Q: The target is a MerR family transcriptional regulator from Rhizobium.

Target sequence: MKQSPSPEVAVMEALRRERLLALAGCDDVRLSNLERLQIIGPGHAGYAASDVSQLRLILALQDAGIGLDVLAEV

Starting minibinder: NKAKELIKIAFEINKGFDEIDQEALKQDNPEEYVEEQLEDIIDEAEDEFEDLLDEADDGDSDKLKKLFKILKEVPVWFVEVFKEILKDLNEDD

Folding the sequences together gives this model.
């Protein structure tokens, strides 16, 4: 192992689950369900900043009436 | 199905943010870089949306407009999150 990522890169790629839930406004049960369906999930080091915007997008689509079967297929 | 295509575009845009945030951290002004990249992405997405809308039935048009409004918020959400995370990095605590 040659080096660690810079602090900025580490924060962008290693969000803890609790931070993701807070930033996205999502509860643990809903996130667990999405992960079980493989719609979203952590990377090697944790969740990325893009996972926050992804989760917000998924929540907005569900509010607009888009089913989980459609979201999982995409 | 035009709605499904639009949702796929939104997911592809969001996947692109992983590369954008990594490249932004190499820039002199990361926030400006992110905002410029996302503006370009939205411009291209608007062209694709107009094509989908032209092909849609009248009954589908309202649904596609609602979905595109959601799609346009994705970059805004990412910029907000990016700025929040950078703010955390700048704190001494």
């Amino acid at each position: 192992m040659k080096q660690s990522p810079s602090p900025e890169v580490a924060v962008m790629e290693a969000l803890r689950r609790e931070r993701l839930l807070a930033l996205a406004g999502c509860d643990d049960v809903r996130l667990s369900n999405l992960e079980r369906l493989q719609i979203i999930g952590p990377g090697h080091a944790g969740y990325a900043a893009s996972d926050v915007s992804q989760l917000r997008l998924i929540l907005a689509l569900q509010d607009a009436g888009i089913g989980l079967d459609v979201l999982a297929e995409v | 199905n035009k709605a499904k295509e639009l949702i796929k575009i939104a997911f592809e845009i969001n996947k692109g943010f992983d590369e954008i945030d990594q490249e932004a951290l190499k820039q002199d002004n990361p926030e400006e870089y992110v905002e410029e990249q996302l503006e370009d992405i939205i411009d291209e997405a608007e062209d694709e949306f107009e094509d989908l809308l032209d092909e849609a039935d009248d009954g589908d048009s309202d649904k596609l407009k609602k979905l595109f409004k959601i799609l346009k918020e994705v970059p805004v959400w990412f910029v907000e999150v990016f700025k929040e995370i950078l703010k955390d990095l700048n704190e001494d605590d």

Nothing here has been made or tested; structures and binding effects are all predictions.

In binder helix 3, D88 forms a salt bridge with target R19, and L89 rests against target E8 and V11. Predicted gain, loss or no change from D88L with L89V?

A: Loss. L88 meets target A14 and R19 but cannot pair charges, and V89 only grazes target A10. Either the missing bridge or the shorter side chain could be responsible.

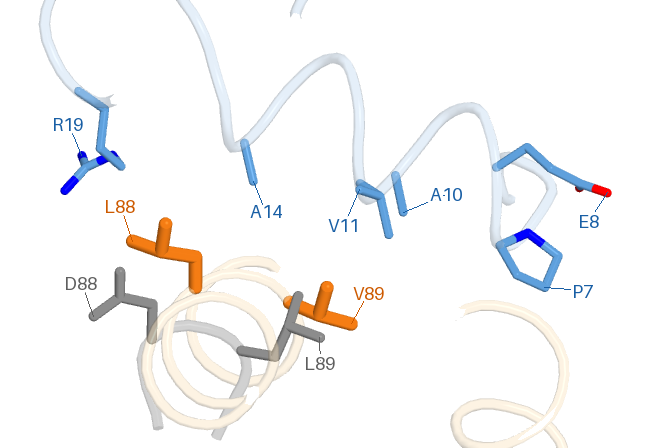
D88L and L89V near target E8, V11 and R19, with old side chains gray, new ones orange and target residues blue. These views use one predicted model apiece and draw its polar contacts as dashes; the discussion ignores those that don't recur across predictions.

Q: Binder D21, in helix 1, brushes target M12 and A49, while D88 bridges to R19. Evaluate the predicted effect of D21E with D88E on affinity.

A: Affinity increases, and this variant becomes the baseline. E88 keeps the bridge, and E21 lightly touches target V11, M12 and A48 to S50. Longer side chains may carry the same charge to better positions. Binder F11 also gains target I58 and L71.

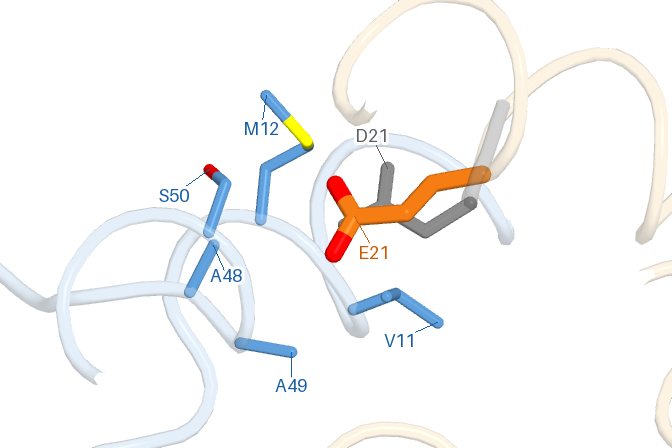
D21E beside target V11, M12, A48, A49 and S50.

Q: Binder F17, in helix 1, lies against target S50, and I70, in helix 3, against target A60 and L61. State whether F17L with I70V is predicted to be favourable.

A: Unfavourable. L17 only skims S50 and S53, and V70 scarcely reaches A60. Both are smaller and probably fill the interface less well.

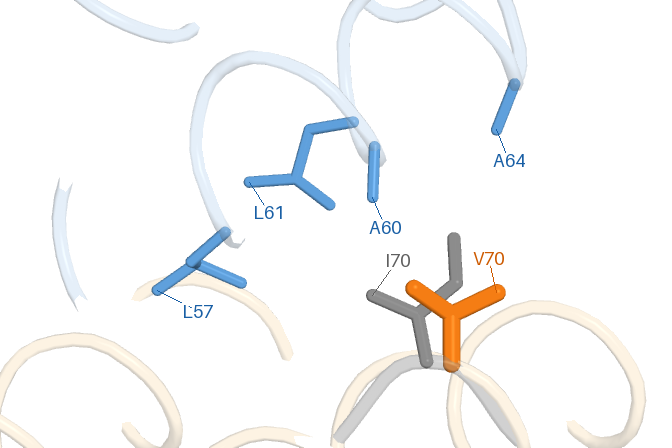
I70V with target L57, A60, L61 and A64.

Q: Binder F11, in helix 1, contacts target L57, I58, L61, L71 and V74; L67, in helix 3, contacts target I66. Is predicted binding better after F11Q with L67A?

A: No, far worse. No reliable bound arrangement emerges, so new contacts cannot be described. A polar amide and a small methyl group are presumably poor covers for this hydrophobic surface.

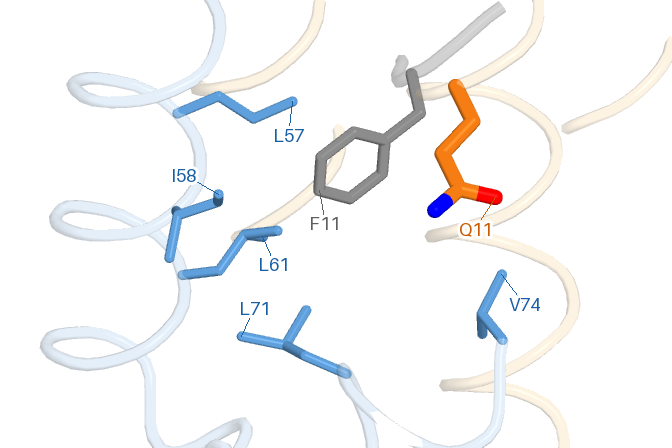
F11Q with target L57, I58, L61, L71 and V74.

Q: Binder K8, in helix 1, leans on target V74, and L67 on target I66. Imagine the baseline with only K8R and L67S changed. How would predicted affinity compare?

A: Much lower. Both contacts become marginal. Small, polar serine probably suits I66 poorly, though arginine may share the blame.

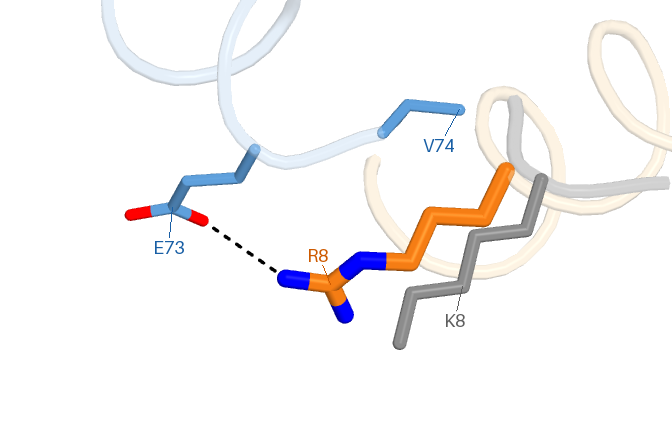
K8R near target E73 and V74.

Q: Binder L67 meets target I66, and E88 pairs with target R19. Are L67M and E88S predicted to reinforce the interaction?

A: No, they likely undermine it badly. M67 still meets I66, but S88 offers R19 only a hydrogen bond, and binder F11 loses target L61 and L71. Weaker charge pairing and looser packing may both matter.

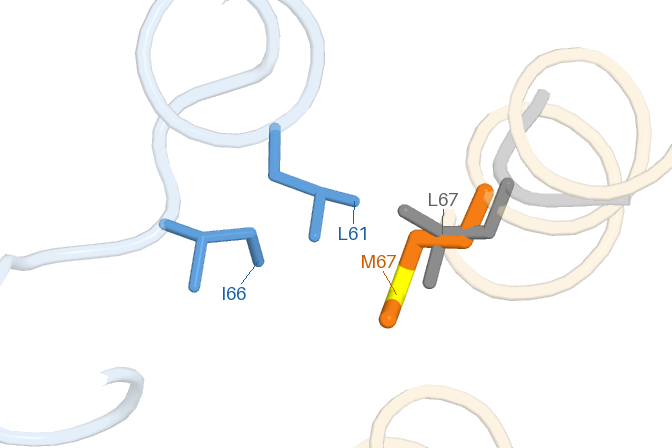
L67M beside target L61 and I66.

Q: In helix 1, binder F17 touches target S50, and Q22 touches target E8. Predicted gain, loss or no change from F17W with Q22E?

A: A large loss. W17 hardly reaches S50, and E22 has no lasting target contact. The bigger ring may fit poorly, and E8 may repel the new negative charge.

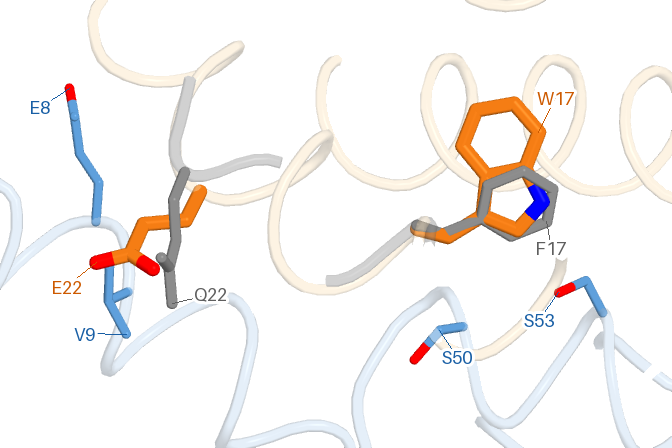
F17W and Q22E with target E8, V9, S50 and S53.

Q: Binder F11 covers five hydrophobic target residues. D18, also in helix 1, touches target M12 and hydrogen-bonds to S50. Evaluate the predicted effect of F11D with D18L.

A: Affinity decreases sharply. D11 retains only target V74, and L18 keeps M12 without the hydrogen bond. Placing a charge against a nonpolar patch is probably costly.

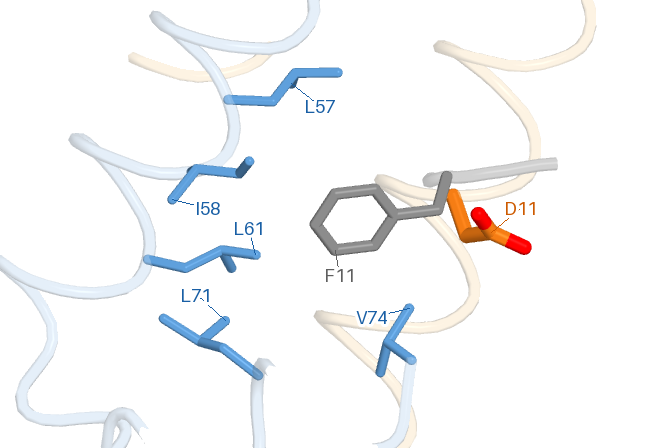
F11D with target L57, I58, L61, L71 and V74.

Q: Binder K8 rests on target V74, and Q22 on target E8. State whether K8L with Q22K is predicted to be favourable.

A: Favourable, and both substitutions join the baseline. L8 keeps V74, while K22 contacts target E8 and M12. Leucine plausibly suits the nonpolar valine, and lysine may complement acidic E8, although no salt bridge appears. Neither can be credited alone.

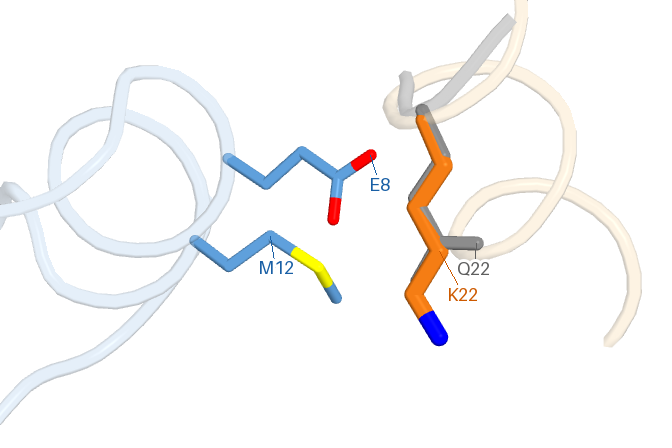
Q22K beside target E8 and M12.

Q: Binder L8 contacts target V74. N14, in helix 1, hydrogen-bonds to target S53 and the backbone of S50 and Q54. Is predicted binding better after L8K with N14Q?

A: No, far worse. Both positions keep their contacts, which leaves the drop largely unexplained. The longer amide may shift its neighbours, since binder E21 loses a hydrogen bond to the backbone of target A49.

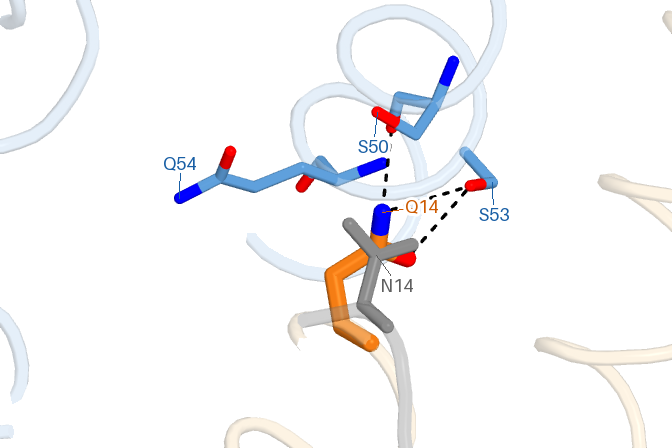
N14Q with target S50, S53 and Q54.

Q: Binder D18 meets target M12 and S50; I85, in helix 3, sits against target V11, A14, L15 and A49. With only D18N and I85V changed, how would predicted affinity compare?

A: Lower than the baseline. N18 preserves its contacts, but V85 retains only A14 and L15. Less hydrophobic bulk, or the missing charge, could account for it.

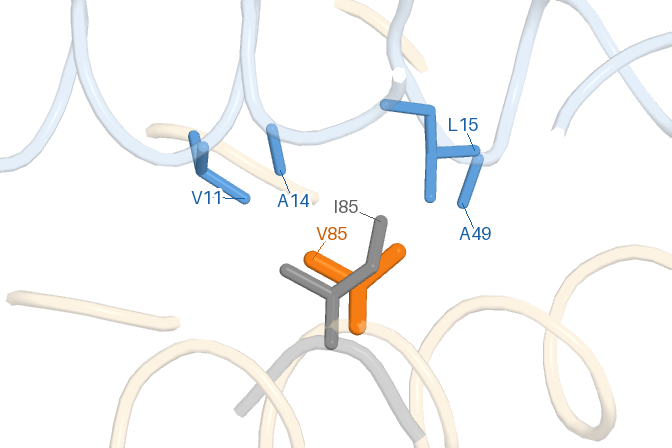
I85V with target V11, A14, L15 and A49.

Q: Binder A10, in helix 1, touches target L57, and I85 has those same four partners. Are A10I and I85V predicted to reinforce the interaction?

A: No, they likely weaken it greatly. I10 still touches L57, and this time V85 keeps all four partners. Binder N14 loses its bond to the backbone of target S50, so isoleucine may be crowding a tight spot.

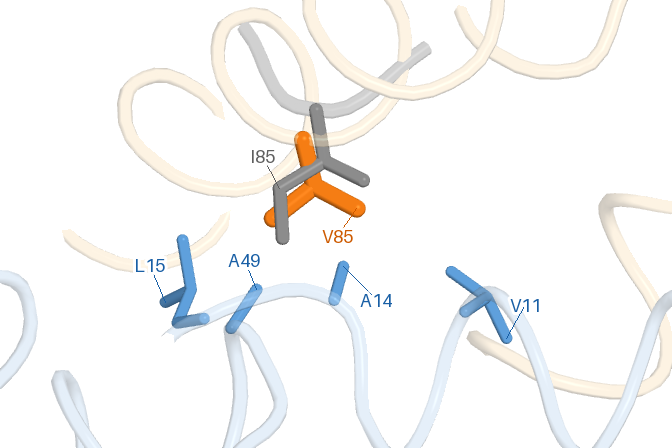
I85V among target V11, A14, L15 and A49.

Q: In helix 3, binder V74 contacts target L57, and F82 contacts target V11. Predicted gain, loss or no change from V74I with F82M?

A: A large loss. I74 keeps L57, while M82 leaves V11 and just brushes target A49. Flexible methionine may be a poor replacement for the ring, or isoleucine may be too bulky.

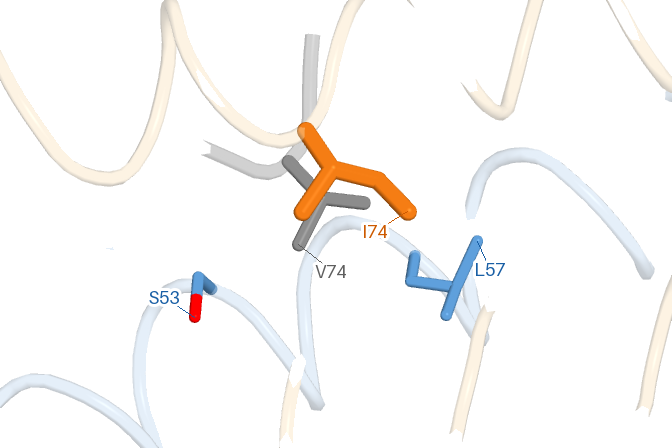
V74I near target S53 and L57.

Q: Binder L8 lies on target V74, while L86, in helix 3, grazes target V11. Evaluate the predicted effect of L8Y with L86E.

A: Affinity decreases. Y8 still reaches V74, but E86 makes no consistent target contact. Glutamate may be unwelcome near nonpolar V11, though such small contact changes explain little.

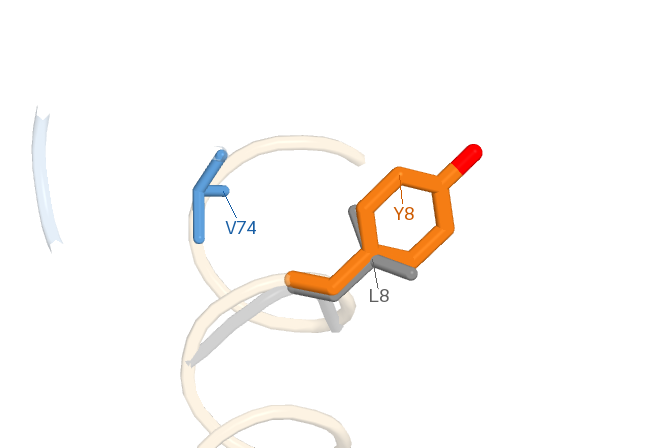
L8Y beside target V74.

Q: Binder F11 spans its hydrophobic patch, and L89 contacts target A10 and V11. State whether F11L with L89A is predicted to be favourable.

A: Strongly unfavourable. L11 reaches only target L57 and V74, and A89 loses steady contact. Both remain nonpolar, suggesting that size matters as well as hydrophobicity.

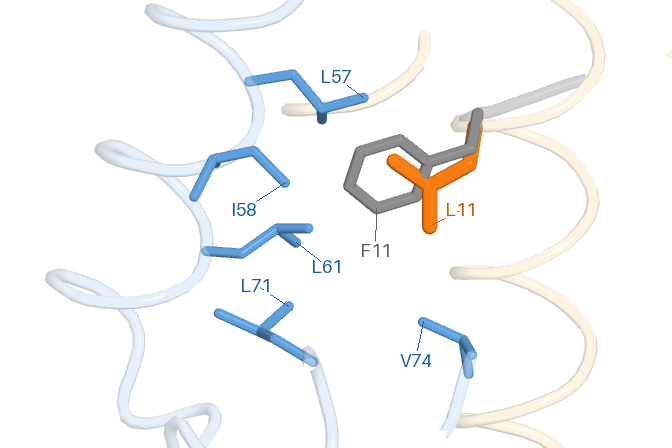
F11L with target L57, I58, L61, L71 and V74.

Q: Binder L8 touches target V74, and N14 bonds to target S50, S53 and Q54. Is predicted binding better after L8V with N14R?

A: No, far worse. V8 has no stable contact. R14 gains a salt bridge with target D51 and still bonds to S50 and Q54, but loses S53 and the Q54 backbone bond. The new bridge apparently cannot offset these losses.

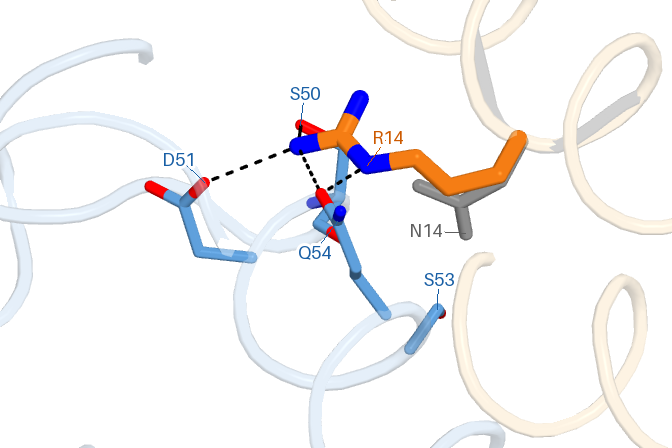
N14R with target S50, D51, S53 and Q54.

Q: In helix 1, binder I7 contacts target L61 and I66, and L8 contacts target V74. With only I7L and L8V changed, how would predicted affinity compare?

A: Roughly unchanged, so the baseline stays. L7 trades I66 for V74, which V8 only brushes. This hints that N14R drove the previous loss, although L7 could be compensating here.

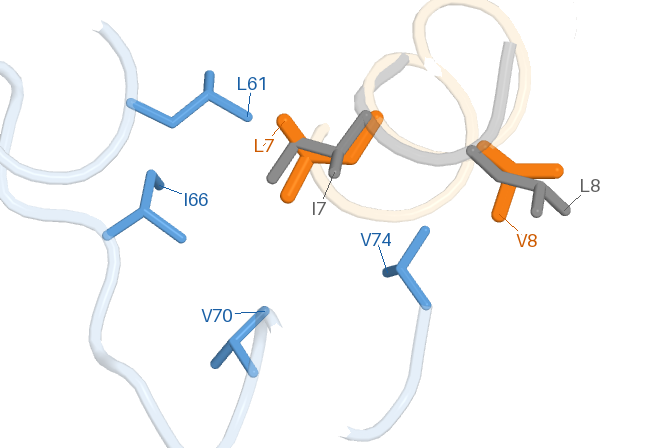
I7L and L8V with target L61, I66, V70 and V74.

Q: Which design is best overall?

A: The one carrying K8L, D21E, Q22K and D88E, predicted to bind far better than the start, with a confidently modelled interface.

Final sequence: NKAKELILIAFEINKGFDEIEKEALKQDNPEEYVEEQLEDIIDEAEDEFEDLLDEADDGDSDKLKKLFKILKEVPVWFVEVFKEILKELNEDD

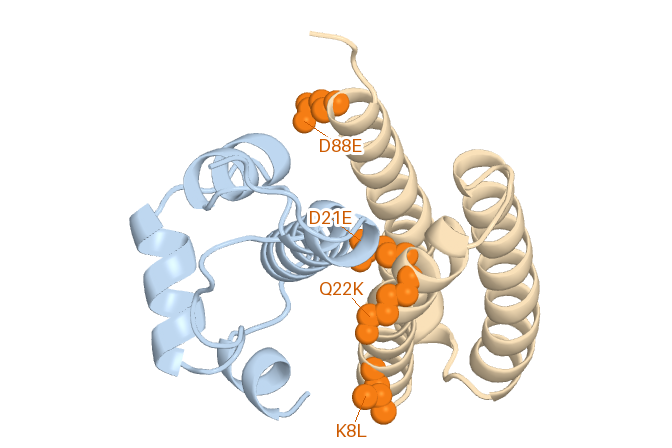
The final complex, with the target pale blue, the binder pale orange and side chains changed from the start as orange spheres.

Q: What does this target want from a binder?

A: The predictions favour hydrophobic cover on two patches. Binder F11, supported by I7, L8, L67 and I70, covers the target surface from L57 to V74. Binder F82, I85 and L89 cover the region around target V11. Between them, compact N14 and D18 supply hydrogen bonds around target S50, with F17 alongside and small A10 against target L57. The favoured charges are glutamate at binder 21, lysine at 22 near target E8, and glutamate at 88 facing target R19.

Substitutions came in pairs, so individual effects remain inferences. Still, the predictions argue against shrinking the hydrophobic anchors or making them polar, enlarging binder positions 10 or 14, and removing the negative charge at 88.